# Side-chain preferences of a nanobody against a DUF6968 protein

## The starting interface

The starting design is a nanobody (VHH) that rests mainly through CDR2 and CDR3 on the strands and nearby loops of a DUF6968 domain-containing protein from Alphaproteobacteria. All structures and effects on binding described here are computed rather than measured.

Target sequence: MSDEIFIERIFESSDESITARFFRPTLAPGGEYQCRWVILWPARVQQLRAFGSDGVQALMLAMKSAHTELMESDLYKSGKLTYADQYDLDLPPSWGEGQLYVPPEPDGI

Starting nanobody: QVQLQESGGGLVQAGGSLRLSCAASGSISSFILVGWYRQAPGKEREFVAAIYSDGFTNYRDSVKGRFTISRDNAKNTVYLQMNSLKPEDTAVYYCAAGDTYFLDEVDYWGQGTQVTVSS

The predicted pose of the binder on its target:
Amino acid sequence: MSDEIFIERIFESSDESITARFFRPTLAPGGEYQCRWVILWPARVQQLRAFGSDGVQALMLAMKSAHTELMESDLYKSGKLTYADQYDLDLPPSWGEGQLYVPPEPDGI
Amino acid sequence: QVQLQESGGGLVQAGGSLRLSCAASGSISSFILVGWYRQAPGKEREFVAAIYSDGFTNYRDSVKGRFTISRDNAKNTVYLQMNSLKPEDTAVYYCAAGDTYFLDEVDYWGQGTQVTVSS
């Protein structure tokens, strides 16, 4: 079965491109969804998988993990990795570590 | 349906060089990933080197700087240049290919070629 690109984002560093490429989430044998994804660095391919309770969660965790990998790179830490000329890579925050919503306050507030 | 045939194995002294070739019966450029794996007696098969359809490469850490993978699409062949060979490199070397970026998801395997490095 051919790996079909589902979505990707291209980042820039000087003369080089860095690509995060995500494949369509699929149901894994254990009953969870797997999102396979890669970062194409100038000199190597980094291969990673994220798992979620459904395809949306698997994809969101994959994009959050890609954000982390990019921010921990020497290119990002030195201020050389950009997206559309900005330092903000515009990838999702982590599930459960960022605010997706604020729960309603209990009665009487 | 796709057949892979390795060649170029043999006996070599430590510090020597060998070049392995992998010829395909189908178009080798149609695969996302073509790579080399090896298996020493009594050990699990392990990844050695891969070349991707977009030109990226990956190497096992223990072979970086000594081994070079390359592709010649006109000859429908992938090569593994092995320099500074060590006795630890002794193994059967397999060519493998797949429509995947993932090294553990390759679909097609060659029959293997023996590489023996004497001390």

Numbering is sequential along each chain and follows no antibody scheme. In CDR2, binder Tyr52, Phe56 and Asn58 gather around target Val45, while binder Asp54 pairs with target Arg21. In CDR3, Tyr101 and Phe102 lie against target Phe23 and Val38, and the binder's Asp104 and Glu105 form salt bridges to target arginines. Binder Ile32, Asp99 and Thr100 meet the target's N-terminus at Asp3.

Each step modifies the best design so far, called the parent, and is compared with it.

## CDR3 and the edge of CDR2

In step 1, Thr100→Ser leaves computed binding about the same. Serine retains the hydroxyl and the hydrogen bond to target Asp3, although binder Asp99 loses its backbone bond to that residue. The threonine methyl appears to matter little, and the parent is retained.

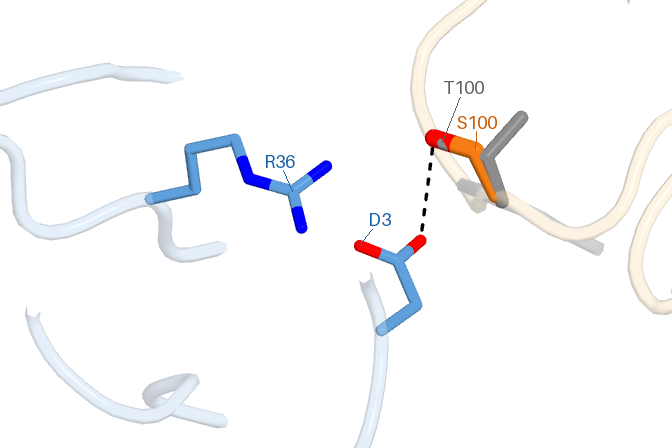
Thr100→Ser is shown with the old side chain in gray, the new one in orange, and target Asp3 and Arg36 in blue. In every panel, a dashed line is a polar contact in that particular model; some don't hold up in repeat predictions, and the text doesn't count them.

Step 2 combines Phe102→Arg with Asp107→Asn and is expected to reduce affinity. In the parent, Phe102 nestles among target Phe23, Arg36, Val38, Gln47, Leu48 and Arg49, whereas Asp107 only grazes target Met1. The variant cannot be placed reliably. A positive charge among target arginines is a plausible cause, but the substitutions are not tested separately.

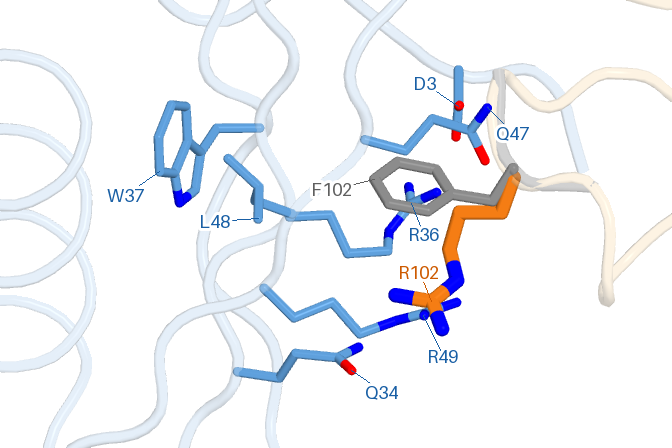
Phe102→Arg is overlaid on the parent's pose near target Arg36, Gln47 and Arg49.

Step 3, Asp54→Pro with Leu103→Pro, outperforms the parent in silico. Position 54 gives up its salt bridge to target Arg21 and has no lasting contact. Pro103 still touches target Gln47 but, lacking an amide hydrogen, loses the backbone hydrogen bond to it. Meanwhile, binder Phe56 gains contact with target Ala43 and Arg44, and binder Thr57 forms a backbone bond with Ala43. Proline may restrain either loop in a useful shape. Both substitutions are carried forward.

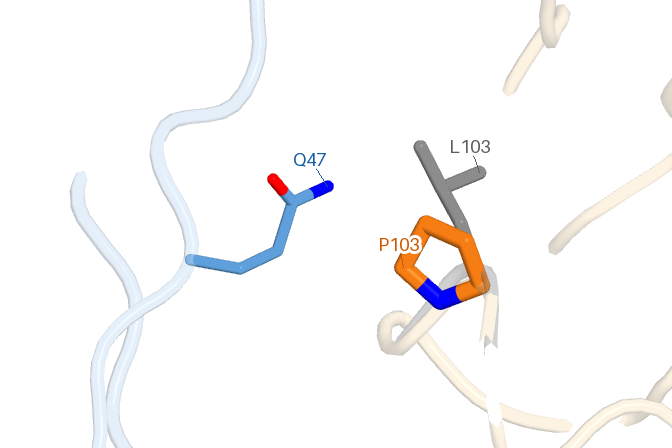
Leu103→Pro is shown beside target Gln47.

With Tyr101→Pro and Phe102→Lys in step 4, computed binding goes down sharply. The parent's Tyr101 covers target Phe23, Val38 and Leu40, hydrogen-bonds to Arg21, and reaches Asp3 and Gln47 through its backbone. No dependable binding mode emerges for the variant, probably because the adjacent aromatic rings that cover the strands are both gone.

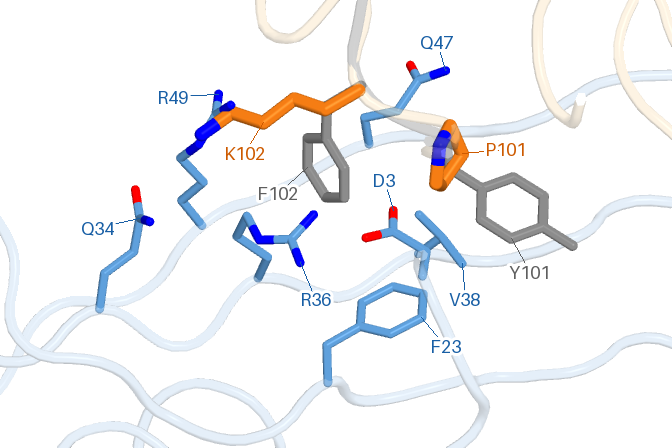
Tyr101→Pro and Phe102→Lys are superimposed on the parent's pose by target Asp3, Phe23, Arg36 and Val38.

## CDR2 and CDR3 along the target's strands

Step 5 pairs Phe56→Val with Asn58→Ile and is strongly disfavored by the calculation. In the parent, Phe56 spans the target's turn from Leu40 to Val45, and Asn58 hydrogen-bonds to the Val45 backbone. The variant's position is uncertain. Valine has less reach, and an isoleucine side chain cannot form that bond, so either could contribute.

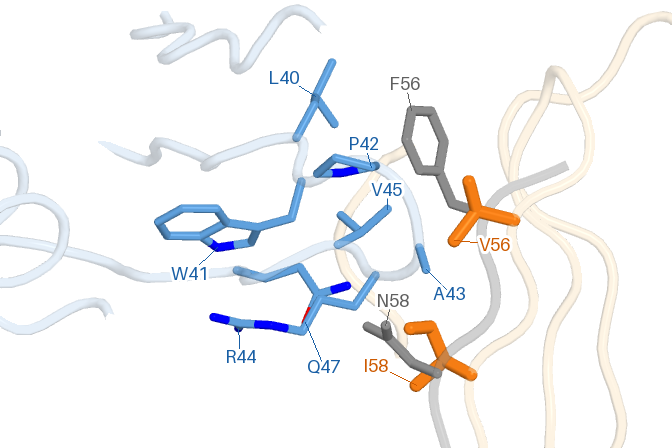
Phe56→Val and Asn58→Ile face the target segment from Leu40 to Val45.

In step 6, Pro54→Asp with Phe102→Val is expected to hurt greatly. Aspartate restores the residue that earlier paired with target Arg21, yet the complex is poorly defined. Valine may be too short to fill the site between target Phe23 and Arg49, although its share of the loss is not isolated.

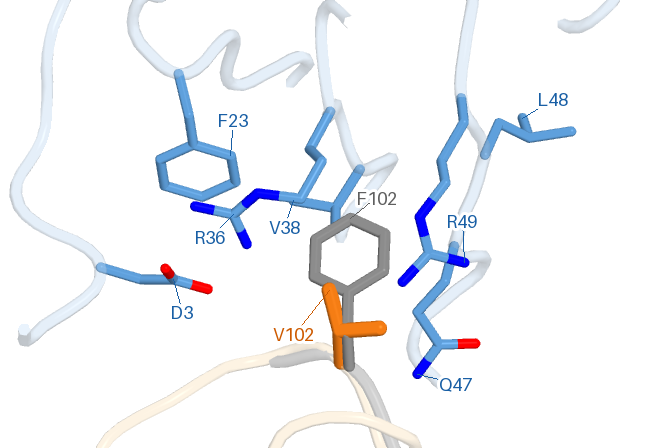
Phe102→Val is laid onto the parent's pose among target Phe23, Arg36, Val38 and Arg49.

Step 7 introduces Tyr101→Arg and Phe102→Tyr, and it underperforms in silico by a wide margin. There is no reliable structure to inspect. Arginine would put positive charge where tyrosine bonded to target Arg21, and the added hydroxyl at 102 may not fit against the strands.

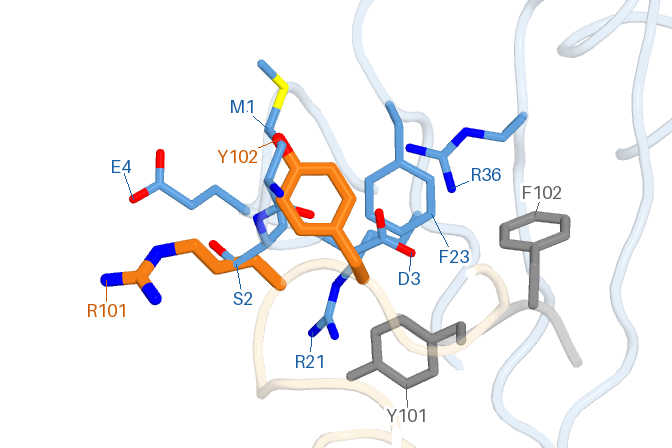
Tyr101→Arg and Phe102→Tyr are overlaid on the parent's pose near target Asp3, Arg21, Phe23 and Arg36.

Tyr52→Glu and Asp99→Leu, made together in step 8, are expected to reduce affinity substantially. The parent's Tyr52 leans on target Val45 and hydrogen-bonds to Gln47, while its Asp99 touches target Ser2 and shares a backbone bond with Asp3. The variant has no well-supported placement. Loss of the ring or disturbance of CDR3 could each be responsible.

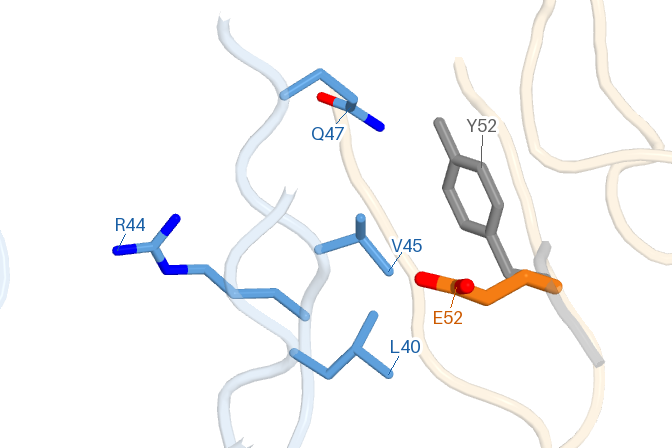
Tyr52→Glu is superimposed on the parent's pose beside target Leu40, Val45 and Gln47.

## Around target Gln47 and Arg49

Step 9, the reversion Pro103→Leu, is disfavored by the calculation. Leucine touches target Gln47 and recovers its backbone hydrogen bond there, but binder Tyr101 loses its own backbone bond to Gln47. This isolates a benefit of Pro103, which may lie in how it positions the neighboring residues.

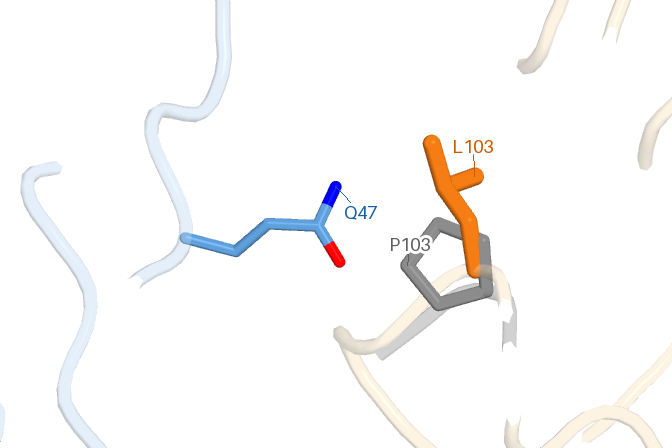
Pro103→Leu is shown next to target Gln47.

In step 10, Glu105→Tyr sends computed binding far down. Although Glu105 sits near the like charge of target Asp3, it forms salt bridges with target Arg36 and Arg49. Neutral, bulky tyrosine gives no trustworthy complex, suggesting that those bridges outweigh the repulsion.

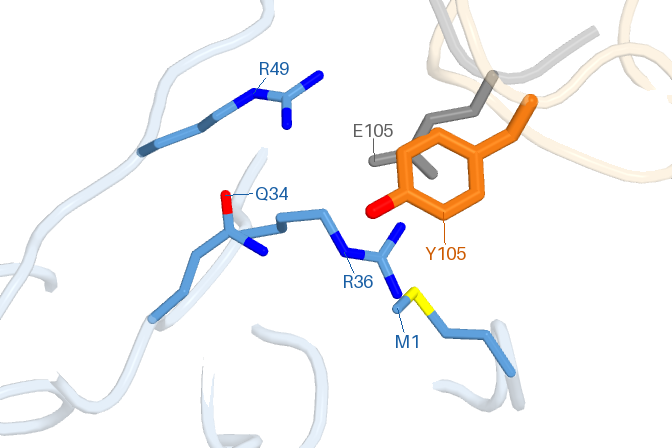
Glu105→Tyr appears with target Met1, Gln34, Arg36 and Arg49.

Step 11 makes Tyr52→Ser, which is expected to hurt severely. The binder's placement becomes uncertain. Serine keeps a hydroxyl but is probably too short either to reach target Gln47 or to cover Val45 as the ring does.

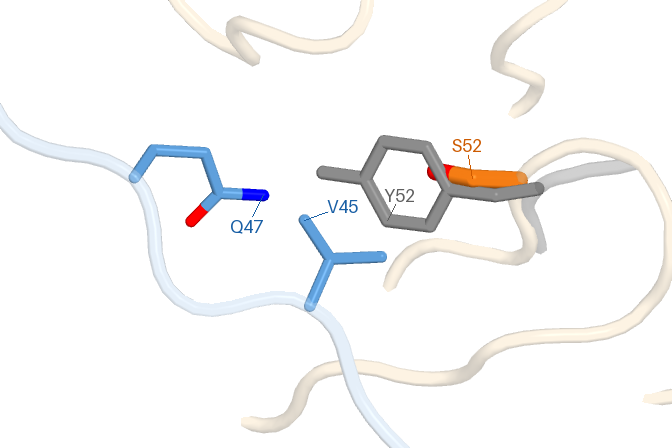
Tyr52→Ser is shown opposite target Val45 and Gln47.

Pro103→Glu, in step 12, underperforms in silico. Glutamate stays against target Gln47 and adds backbone and side-chain hydrogen bonds to it. However, binder Thr100 and the Tyr101 backbone lose their bonds to target Asp3. As with leucine, a local gain accompanies a loss elsewhere in CDR3, consistent with proline shaping the loop.

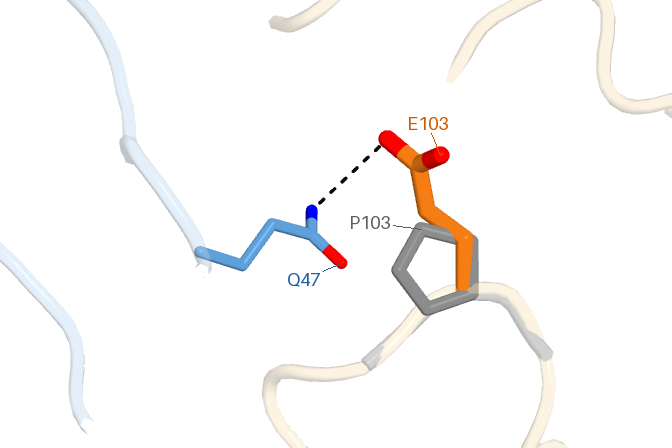
Pro103→Glu is drawn alongside target Gln47.

In step 13, Phe102→Leu is heavily disfavored by the calculation. The parent's packing against target Phe23, Arg36, Val38, Gln47 and Arg49 gives way to an ill-defined complex. Hydrophobic character alone seems insufficient, perhaps because a flat ring lies better against the arginine side chains.

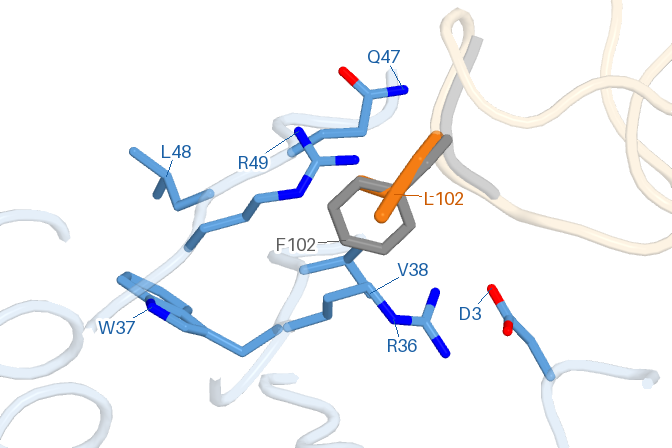
Phe102→Leu is laid onto the parent's pose near target Arg36, Val38 and Arg49.

Step 14, Phe102→Trp, is expected to reduce affinity greatly. Tryptophan is aromatic, yet the variant finds no convincing seat on the target. Its larger ring system may exceed the space that phenylalanine occupies.

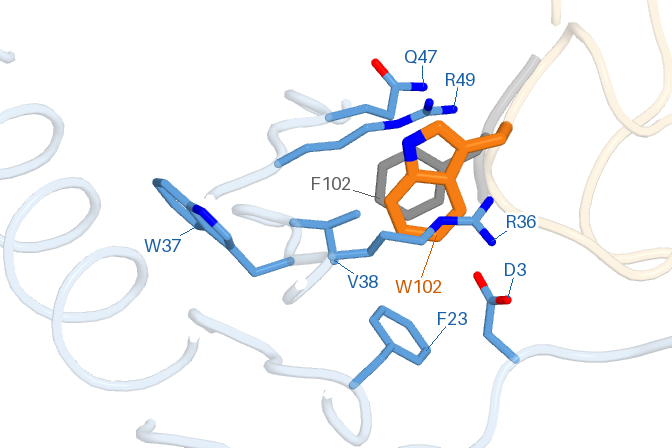
Phe102→Trp is shown among target Phe23, Arg36, Val38 and Arg49.

## From target Val45 across the strands

With Asn58→Thr in step 15, computed binding goes down steeply. Asparagine both touches target Val45 and hydrogen-bonds to its backbone, whereas the variant cannot be positioned with confidence. Threonine is also polar, but its shorter, branched side chain probably cannot reproduce that geometry.

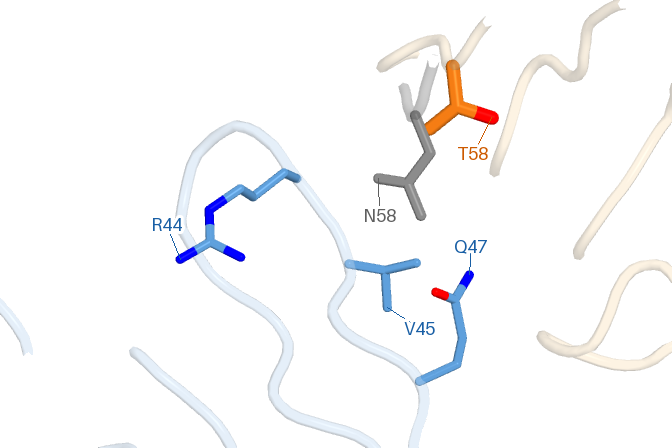
Asn58→Thr appears beside target Arg44, Val45 and Gln47.

In step 16, Phe102→Asp underperforms drastically in silico. Although target Arg36 and Arg49 border the site, no clear binding mode results. Opposite charge apparently cannot replace the ring's packing against target Phe23 and Val38.

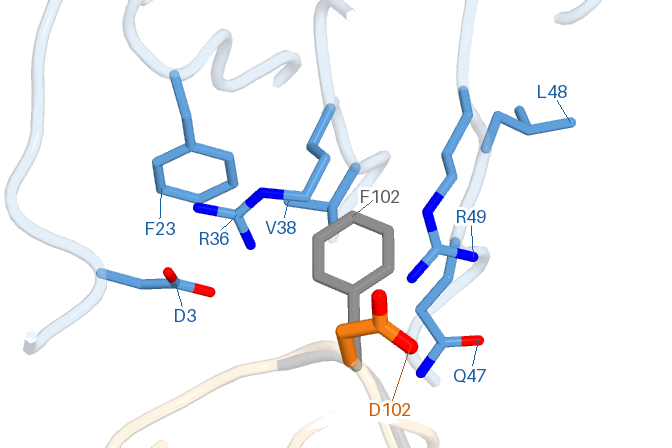
Phe102→Asp is overlaid on the parent's pose with target Phe23, Arg36, Val38 and Arg49.

Step 17, Phe56→Ile, is expected to enhance affinity. Isoleucine keeps contact with target Ala43, Arg44 and Val45 but loses Leu40, Trp41 and Pro42, and binder Thr57 loses its backbone bond to Ala43. These changes do not explain the gain, though a compact hydrophobic side chain may fit the turn more comfortably. Ile56 is carried forward.

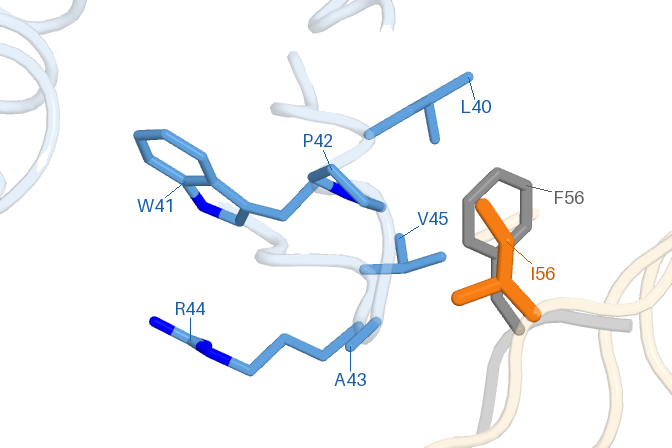
Phe56→Ile is shown against target residues Leu40 through Val45.

In step 18, Pro54→Glu is favored by the calculation. Where proline has no persistent partner, glutamate forms a salt bridge with target Arg21 and rests on Leu40. Binder Ile32 also regains contact with target Asp3, and binder Phe102 with target Leu48. Being longer than the starting aspartate may let glutamate combine charge pairing with packing. This variant becomes the parent.

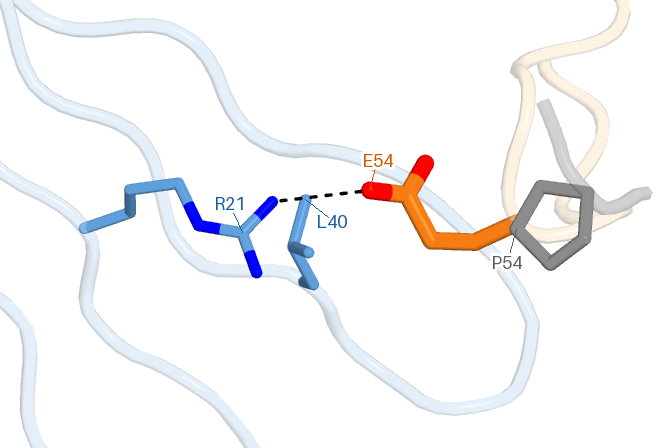
Pro54→Glu is drawn with target Arg21 and Leu40.

Phe102→Ile, in step 19, is expected to hurt greatly. The parent's ring now touches target Phe23, Arg36 through Val38, and Gln47 through Arg49, while the variant's placement is unresolved. Like leucine, isoleucine probably cannot match that broad, flat contact.

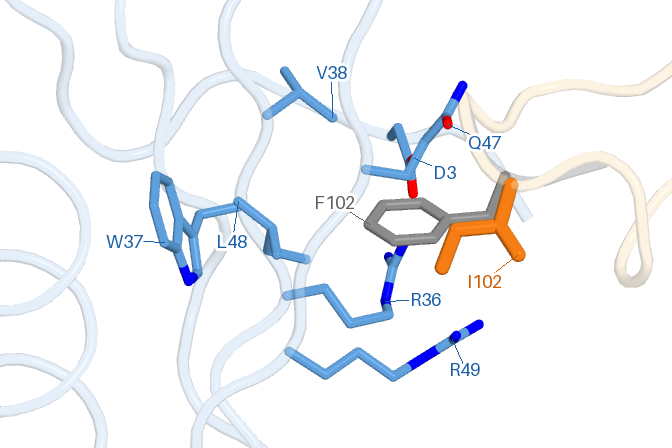
Phe102→Ile is superimposed on the parent's pose near target Arg36, Trp37, Val38 and Arg49.

## The assembled interface

The best design of the series comes from step 18 and carries Asp54→Glu, Phe56→Ile and Leu103→Pro relative to the start. It far outperforms the starting design in silico, and its interface is predicted with confidence. In this model, binder Ile56 also reaches target Leu40.

Final nanobody: QVQLQESGGGLVQAGGSLRLSCAASGSISSFILVGWYRQAPGKEREFVAAIYSEGITNYRDSVKGRFTISRDNAKNTVYLQMNSLKPEDTAVYYCAAGDTYFPDEVDYWGQGTQVTVSS

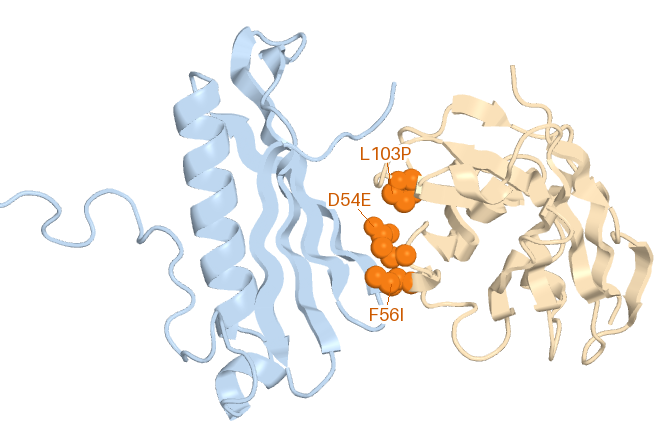
The final complex is shown with the target in pale blue, the binder in pale orange, and the side chains that differ from the start as orange spheres.

## What this target wants from a binder

The predictions favor phenylalanine at binder position 102, set against target Phe23 and Val38 between Arg36 and Arg49. They also favor Tyr52 and Asn58 for packing and hydrogen bonding along target Val45 and Gln47, and an acidic Glu105 facing the arginines. Binder Tyr101 makes extensive contacts, but it is only ever changed together with Phe102, so its own contribution is unresolved.

Around this core, the calculation prefers glutamate at 54 to reach target Arg21, isoleucine at 56 against the target's turn, and proline at 103, probably to shape CDR3. Position 100 accepts serine or threonine.

The predictions argue against aliphatic, charged or larger side chains at 102, shorter ones at 52 and 58, and exchanging the charge at 105 for a ring. They also disfavor adding hydrogen bonds at 103 at the expense of those made by its neighbors.